# Mutating a minibinder against an HNH nuclease domain-containing protein

The target is an HNH nuclease domain-containing protein from Bacillaceae.

Target sequence: MKATIRIGQQKFRKALMEQWNGKCALCGINSPELLRASHSKPWKDSTSMERLNSYNGVLLCCNHDALYDKGFITFDGQGRLHISPLIVETDYLIFGLTPKAKIEIRPENKLYFKWHKRNIFKTK

Starting binder sequence: NIIERIIRILRIINQILASIIERELRRNPGQYRHGHHHDYDHAYDYIEYEAKNGNGRLARLIRLYLRIQERIIRLERRLRRQQ

Co-folded model of the target and the binder:
């Protein structure tokens, strides 16, 4: 059994579930099976300490996690949602996106959210 | 607010701990830190293994870091309820 990765994912997920009140940061869905603990700076690009830092992430439902992971949405250092121009505005409702959305972030999040916006987010 | 002051202190402590731990990782088996570890399972992370199974100074520092992170999160939730 690969206990090391699963144990680490469990601790990271537990911390995010606590930090985000068990709800998707954008839409509030609270079904645990539909929630993903997503690293903002991807695991493969993170140092060991960055991987353990629960502020290197956000709790999102499957839909918003997929968008975040692929760079179609991001958050700035103030927690404001940014939506890639690759998503046409007529699709925002289908993806559950509110253009003026803002999530509550902590000081430790800022570095990681800025990294995601700079390195993952699709501006074109 | 006393809770806000405690949180700020704990953040500083954890920033210092993270720096100390990363310095120790560079001096000790740093071969587990990057994609040059393709002979090692990418699922394996030395720091997580050390936190669970280690008995040395590095293990104790990592566990302390994690305990403080947990404490900060819980204090943040308590502060949010007061506001």
């Amino acid at each position: 059994m690969k206990a090391t990765i699963r144990i680490g994912q469990q601790k990271f997920r537990k911390a995010l579930m606590e930090q985000w009140n068990g709800k998707c940061a954008l839409c509030g869905i609270n079904s645990p099976e539909l929630l993903r603990a997503s690293h903002s700076k991807p695991w493969k690009d993170s140092t060991s300490m960055e991987r353990l830092n629960s502020y290197n992430g956000v709790l999102l439902c499957c839909n918003h996690d997929a968008l975040y992971d692929k760079g179609f949405i991001t958050f700035d250092g103030q927690g404001r949602l940014h939506i890639s121009p690759l998503i046409v505005e007529t699709d925002y409702l289908i993806f559950g996106l509110t253009p003026k959305a803002k999530i509550e972030i902590r000081p430790e999040n800022k570095l990681y959210f800025k990294w995601h916006k700079r390195n993952i987010f699709k501006t074109k | 607010n006393i809770i806000e002051r405690i949180i700020r202190i704990l953040r500083i402590i954890n920033q210092i701990l993270a720096s100390i731990i990363e310095r120790e990782l560079r001096r000790n088996p740093g071969q587990y830190r990057h994609g040059h570890h393709h002979d090692y399972d990418h699922a394996y992370d030395y720091i997580e293994y050390e936190a669970k199974n280690g008995n040395g100074r590095l293990a104790r520092l990592i566990r302390l870091y994690l305990r403080i992170q947990e404490r900060i999160i819980r204090l943040e939730r308590r502060l949010r309820r007061q506001q």

Every structure and every change in binding described here is computed, not measured.

## Round 1: K52W and R80H

Think of the binder mutations K52W and R80H as a predicted downgrade from the parent sequence, the best design so far. In a binder loop, W52 keeps the lysine's contact with target I7 and adds target K11. On helix 2, R80 forms a salt bridge with target E104, whereas the shorter, mostly neutral histidine makes only a hydrogen bond. Losing the charge pair may outweigh the added contact.

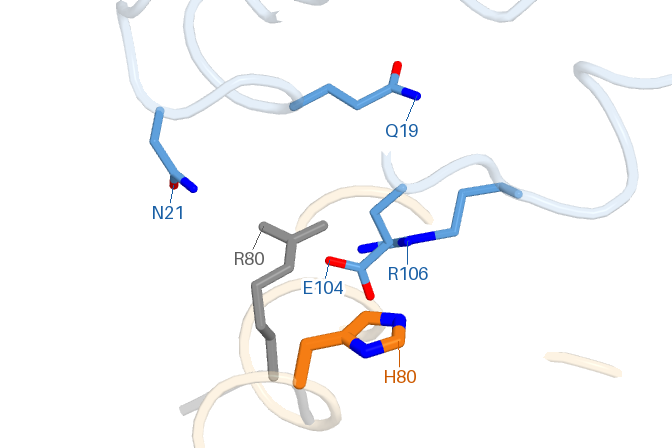
R80H near target E104 and R106, with the old side chain gray, the new one orange and target residues blue. Here and below, any dashes link polar atoms that lie close in one sampled model; only those that persist from model to model count as bonds in the text.

## Round 2: D45N and I62F

The D45N and I62F changes seem to hurt badly, and the complex can no longer be modelled reliably. In the parent, D45 on strand 2 only grazes target W43 and R51, and I62 on helix 2 grazes target L52. Such light contacts do not explain so large a loss.

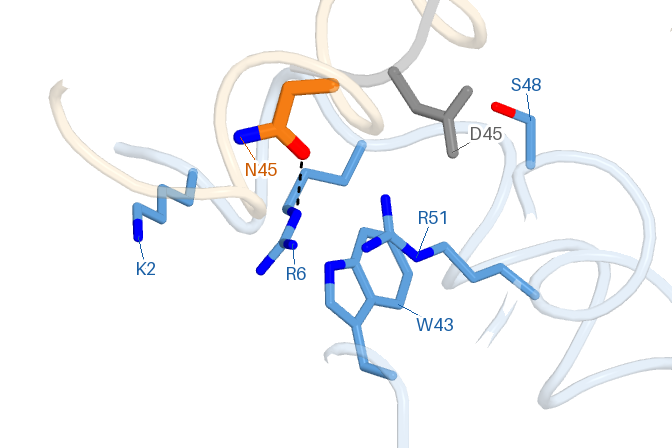
D45N with target W43, S48 and R51.

## Round 3: H42R, E48Q and Q69N

H42R, E48Q and Q69N make predicted binding much weaker, leaving the binder's placement uncertain. On the parent's strand 2, H42 brushes target I5, and E48 rests against target G8 and L52. Q69, on helix 2, hydrogen bonds to the backbone of target L52 and S54. Asparagine has the same amide on a shorter arm and may fall short, though the other mutations could also be responsible.

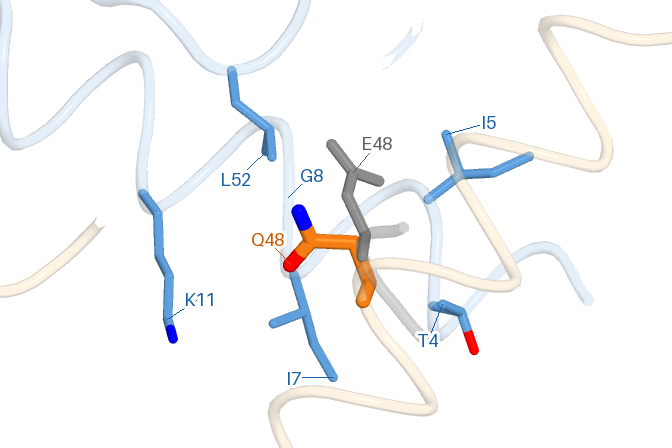
E48Q with target I7, G8 and L52.

## Round 4: Y44L and Q69Y

With Y44L and Q69Y, predicted target engagement falls far below that of the parent sequence, and no dependable arrangement emerges. Y44, on strand 2, has only a glancing contact with target I5. Q69 nestles against target N53 and S54, where a bulky, rigid tyrosine would probably struggle to reproduce its hydrogen bonds.

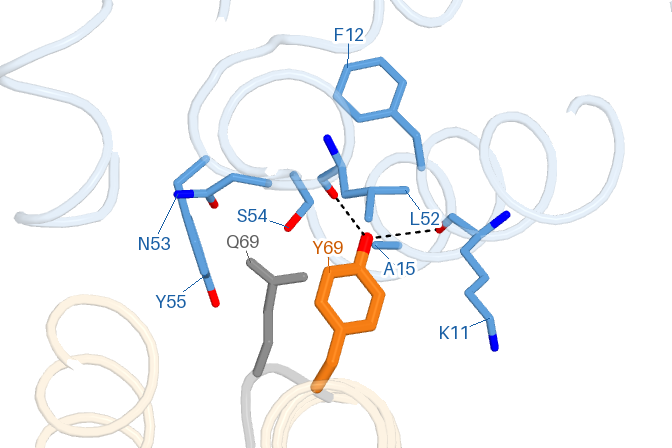
Q69Y with target L52, N53, S54 and Y55.

## Round 5: N14K, Y49A and E76D

Think of N14K, Y49A and E76D as a large predicted upgrade. On helix 1, N14 has no lasting target contact, but the longer, positive K14 hydrogen bonds to target N53 and forms a salt bridge with target E108. On helix 2, D76 keeps the glutamate's hydrogen bond to target Y55 and salt bridge with target R106, while no longer sitting near the like charge of target E108. Y49A, on strand 2, gives up a faint contact with target T4.

Elsewhere, binder A18 now meets target M49, and binder I72 meets target Y55. Better charge matching around target E108 is a plausible explanation, although no mutation is tested alone. All three are carried forward in the new parent sequence.

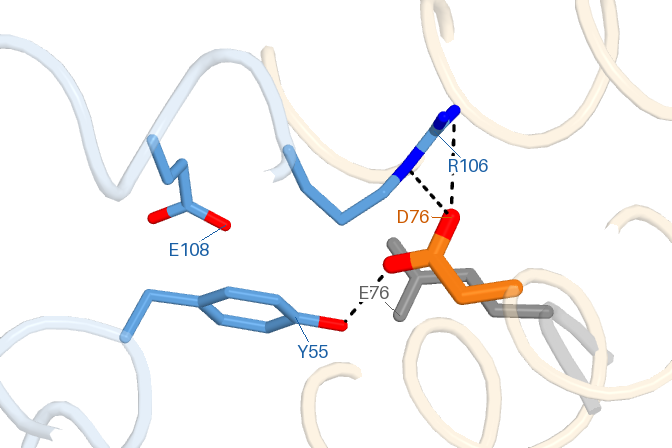
E76D with target Y55, R106 and E108.

## Round 6: K14N, Y40D and D76E

The K14N, Y40D and D76E changes seem to hurt predicted binding. The two reversions remove the bonds to target N53 and E108 and put a negative charge back beside E108. Y40D, in a loop, loses a light touch on target K2, and the binder shifts. This fits the charge argument, with Y40D as a complication. The parent sequence stays.

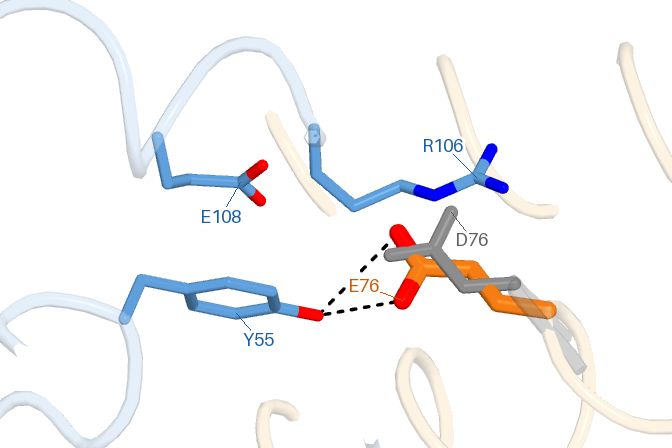
D76E with target Y55, R106 and E108.

## Round 7: R11S and A18E

R11S and A18E, both on helix 1, make computed binding much weaker. R11 lies against target P107 and forms a salt bridge with target E108, whereas the short serine holds no steady contact. E18 still touches target M49, but brings a charge to a hydrophobic side chain that alanine probably suits better. The binder moves, and its new bonds to target R51 and G8 apparently do not compensate.

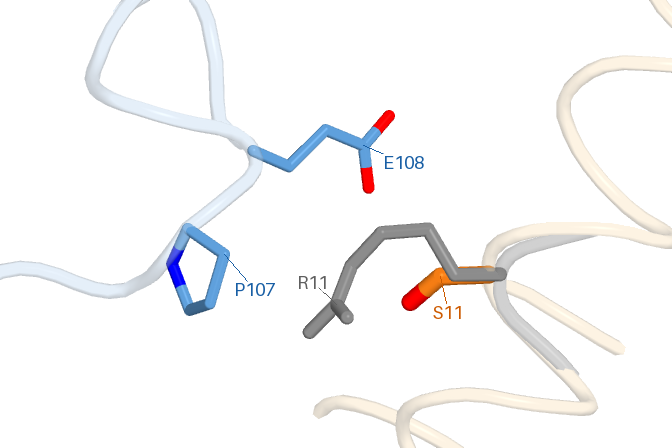
R11S with target P107 and E108.

## Round 8: D45E and Q69K

For D45E and Q69K, modelled engagement is greatly reduced relative to the parent, with no trustworthy placement of the binder. D45 only skims target T4 and W43. At position 69, lysine replaces the neutral amide that bonds to the backbone of target L52 and S54, and it can donate hydrogen bonds but cannot accept them. Each Q69 replacement so far accompanies a collapse, always alongside other mutations.

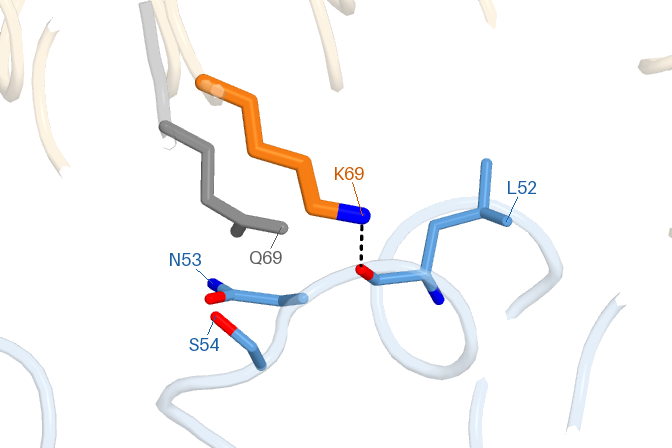
Q69K with target L52, N53 and S54.

## Round 9: K14N and Y40S

Think of K14N and Y40S as a large downgrade in predicted binding. N14 again loses the lysine's bonds to target N53 and E108, and S40 loses the slight contact with target K2. Binder D76 is retained, yet its hydrogen bond to target Y55 disappears. The lysine looks valuable, but both of its reversions come with a change at position 40.

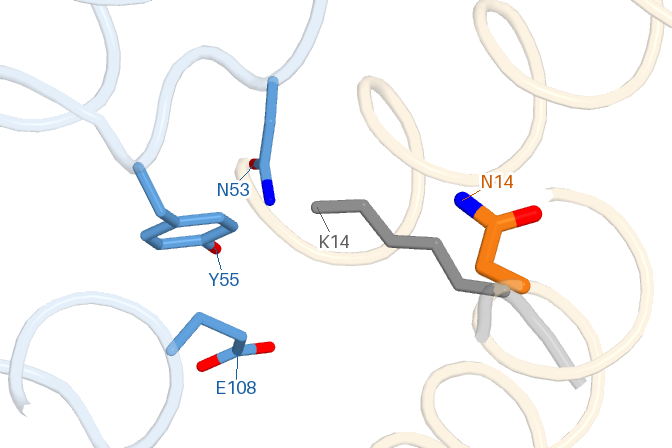
K14N with target N53, Y55 and E108.

## Round 10: L25M, D45E and R74F

The L25M, D45E and R74F changes seem to hurt in the model. On helix 1, M25 grazes target S48 just as leucine does, while the longer E45 gains contact with target T4 and I5. On helix 2, phenylalanine cannot replace the salt bridge from R74 to target E18, and binder R77 loses its own bridge to that residue. Leaving this acid unpaired is a likely cost. D45E appears here without a collapse, which points toward Q69K in round 8.

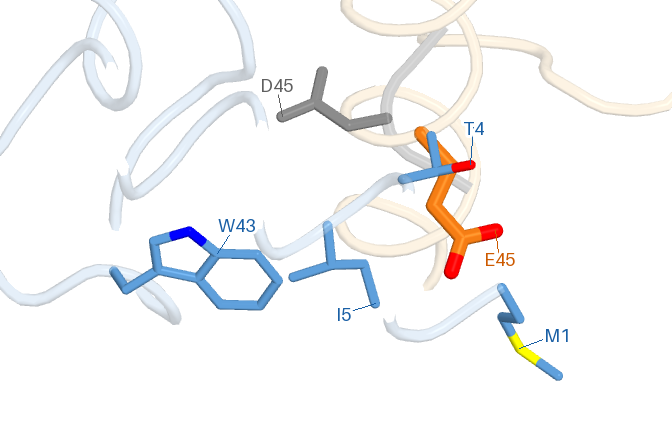
D45E with target T4, I5 and W43.

## Round 11: E22Y, Y65F and I72L

E22Y, Y65F and I72L make predicted binding weaker. E22, on helix 1, hydrogen bonds to target T47 and lies against target M49, and tyrosine keeps neither contact. On helix 2, F65 preserves the contacts with target M49 and L52 without the hydroxyl. L72 scarcely reaches target Y55, which the differently branched isoleucine sits against. The contacts implicate positions 22 and 72 more than 65.

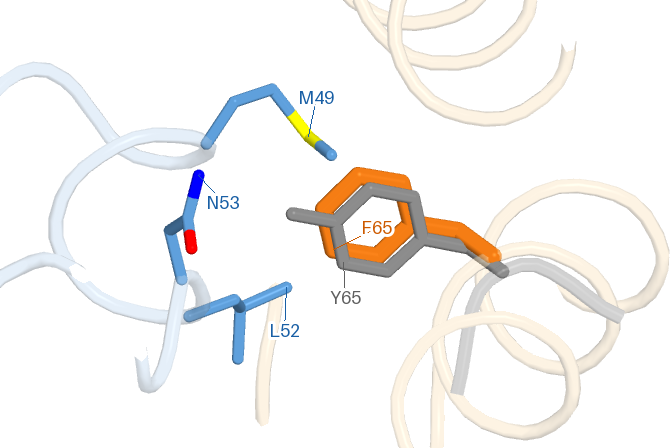
Y65F with target M49, L52 and N53.

## Round 12: R11Q and E48D

Under R11Q and E48D, predicted engagement is comparable to that of the parent sequence, which is kept. Q11 trades the salt bridge with target E108 for a hydrogen bond and drops the arginine's unfavorable approach to target R106. D48 keeps target G8 but touches target I7 in place of L52. Binder K14 also loses its bridge to target E108, so that charge pair is not indispensable. A long polar side chain may be enough at position 11.

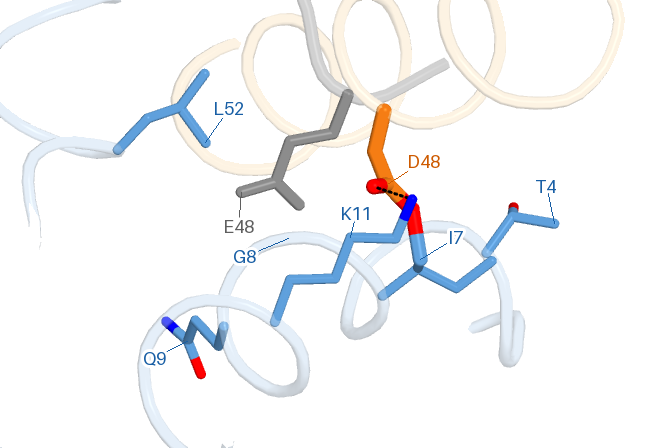
E48D with target I7, G8 and L52.

## Round 13: I47Y, E48V and I73K

Think of I47Y, E48V and I73K as a severe predicted downgrade, with the binding arrangement left unresolved. On the parent's strand 2, I47 and E48 both lean on target L52. I73, on helix 2, fits among target A15, E18, Q19 and Y55. Putting a charge into that snug site could be costly, as could the extra bulk at 47, but the effects cannot be separated.

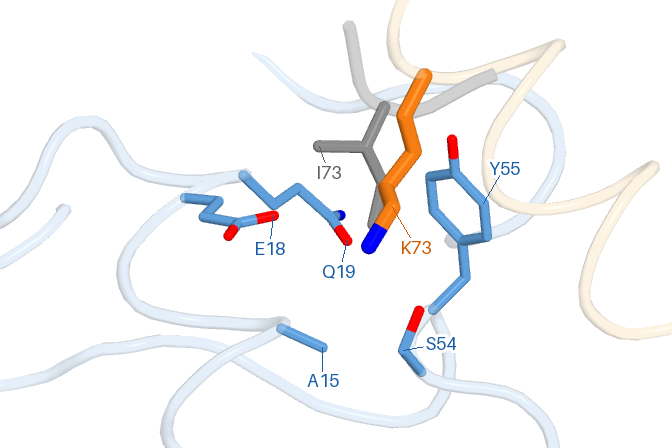
I73K with target A15, E18, Q19 and Y55.

## Round 14: E22Y and R74H

The E22Y and R74H changes seem to lower predicted affinity. Y22 again loses target T47 and M49. Histidine, shorter and less often charged than arginine, fails to keep the salt bridge with target E18. As in rounds 10 and 11, an aromatic ring appears to be a poor substitute for these long, charged side chains.

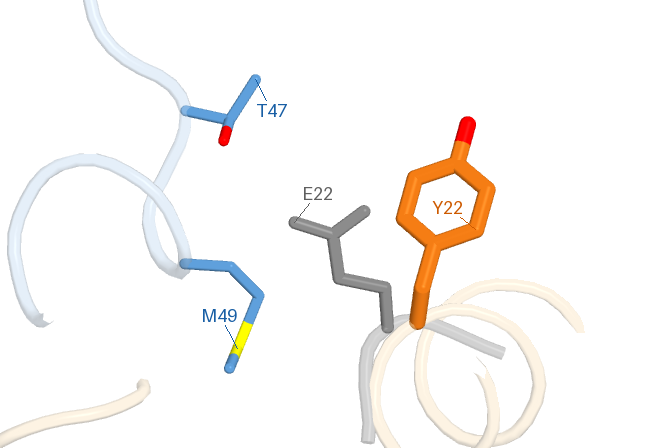
E22Y with target T47 and M49.

## Round 15: Y40S, G56D and E70L

Y40S, G56D and E70L make modelled binding weaker. S40 brushes target R36 instead of K2, and loop position 56 has no steady contact before or after. On helix 2, L70 replaces a like-charge approach to target E18 with a packing contact, which looks favorable locally. However, the binder shifts, gaining contacts with target S48 and W43 while its Y65 and L66 leave target L52. The contacts single out no clear cause.

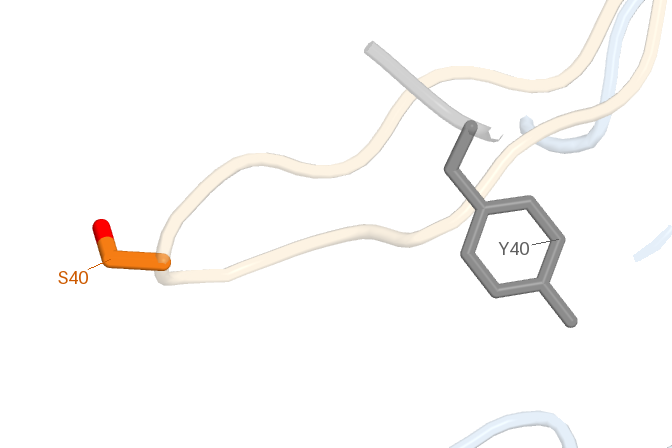
Y40S, with the old binder laid onto the new pose and no target residue close enough to draw.

## Round 16: K14R, E22D and L79K

With K14R, E22D and L79K, computed engagement drops far below the parent's, and the model cannot place the binder with confidence. The first two preserve charge but change shape or reach, which may upset the bonds from K14 to target N53 and E108 and from E22 to target T47. L79, on helix 2, only grazes target R106. Chemically conservative mutations are not necessarily harmless.

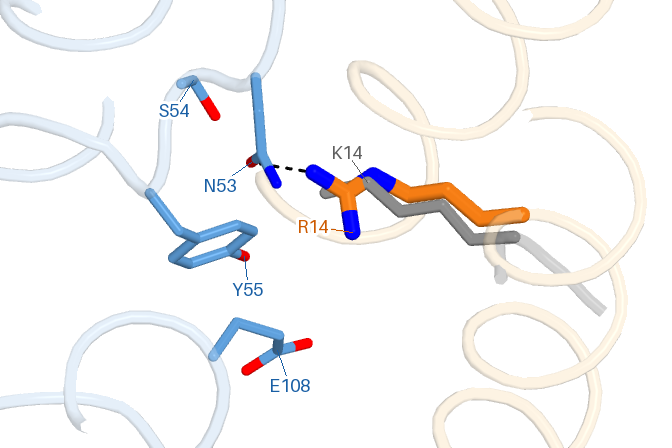
K14R with target N53, Y55 and E108.

## Round 17: A51T and L79R

Think of A51T and L79R as a predicted upgrade. On strand 2, A51 has no steady contact, but T51 pairs backbone to backbone with target A3 and rests against target I5. Threonine's branched side chain favors strands, which may help this pairing. R79 reaches target E104 for a salt bridge and lies against target R106, despite their like charges.

The binder shifts, and its H34, H36 and D41 gain contacts with target S48, W43 and R13, respectively. Binder Y65 and L66 leave target L52, as in round 15, so that loss alone need not be harmful. Both mutations enter the parent sequence, with their separate contributions unknown.

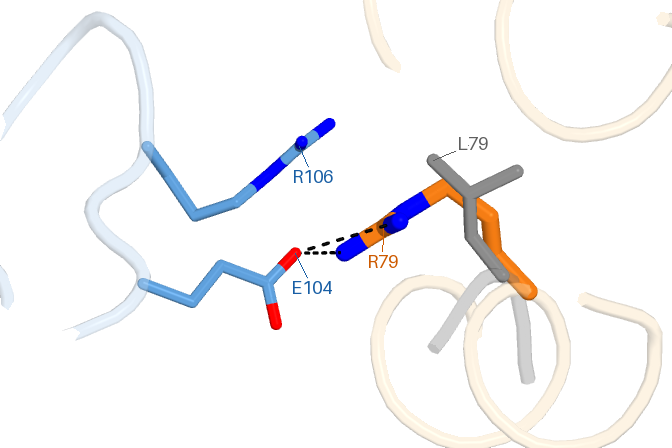
L79R with target E104 and R106.

## Round 18: A18L, H36I and Y40N

The A18L, H36I and Y40N changes seem to hurt predicted binding greatly. L18 still touches target M49, with added bulk. On strand 1, I36 stays against target W43 but cannot make the histidine's hydrogen bond. N40 loses light contacts with target E33, L35 and R36. Binder E4, K14 and E22 also lose bonds to the target, suggesting that the larger residue at 18 may disturb helix 1.

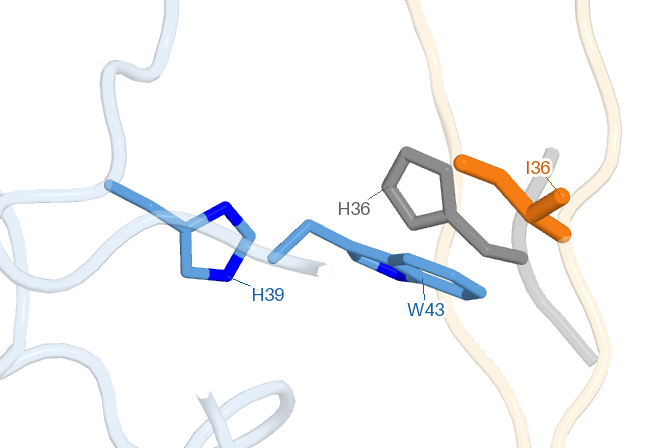
H36I with target H39 and W43.

## The final design

The best design overall comes from round 17 and carries N14K, Y49A, A51T, E76D and L79R. It is predicted to bind far better than the start, with a confidently modelled interface.

Final binder sequence: NIIERIIRILRIIKQILASIIERELRRNPGQYRHGHHHDYDHAYDYIEAETKNGNGRLARLIRLYLRIQERIIRLDRRRRRQQ

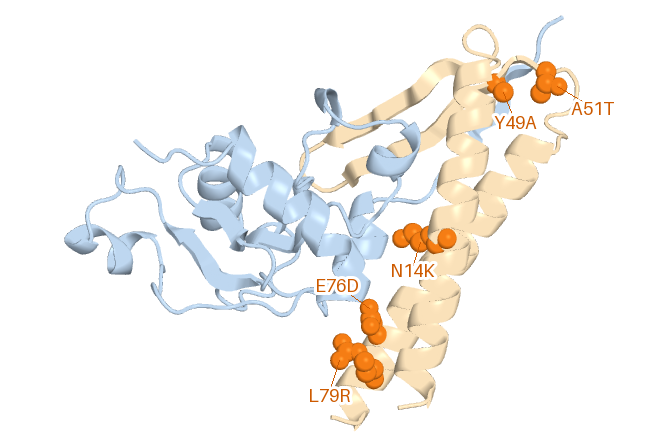
The whole final complex, with the target pale blue, the binder pale orange and side chains that differ from the start as orange spheres.

## What this target wants from a binder

The predictions favor a binder strand paired with the target's N-terminal strand. Binder I47, A49 and T51 make backbone bonds to target I7, I5 and A3, while binder E48 and E50 pair with target R6 and K2.

On helix 2, they favor glutamine at 69 for the backbone of target L52 and S54, and isoleucines at 72 and 73 against target Y55. Charges follow the target: a short acid at 76 for target R106, arginine at 77 and probably 74 for target E18, and arginines at 79 and 80 for target E104.

On helix 1, they favor lysine at 14 near target N53 and E108, arginine or glutamine at 11, alanine at 18 beside target M49, and glutamate at 22 for target T47. On strand 1, histidine at 36 offers a hydrogen bond to target W43.

The predictions argue against replacing binder Q69, adding charge at 73, enlarging 18, putting rings at 22 or 74, and placing an acid close to target E108. Every replacement of binder Y40 also accompanies a loss, despite its faint contacts. Because the mutations come in groups, each of these preferences is an inference.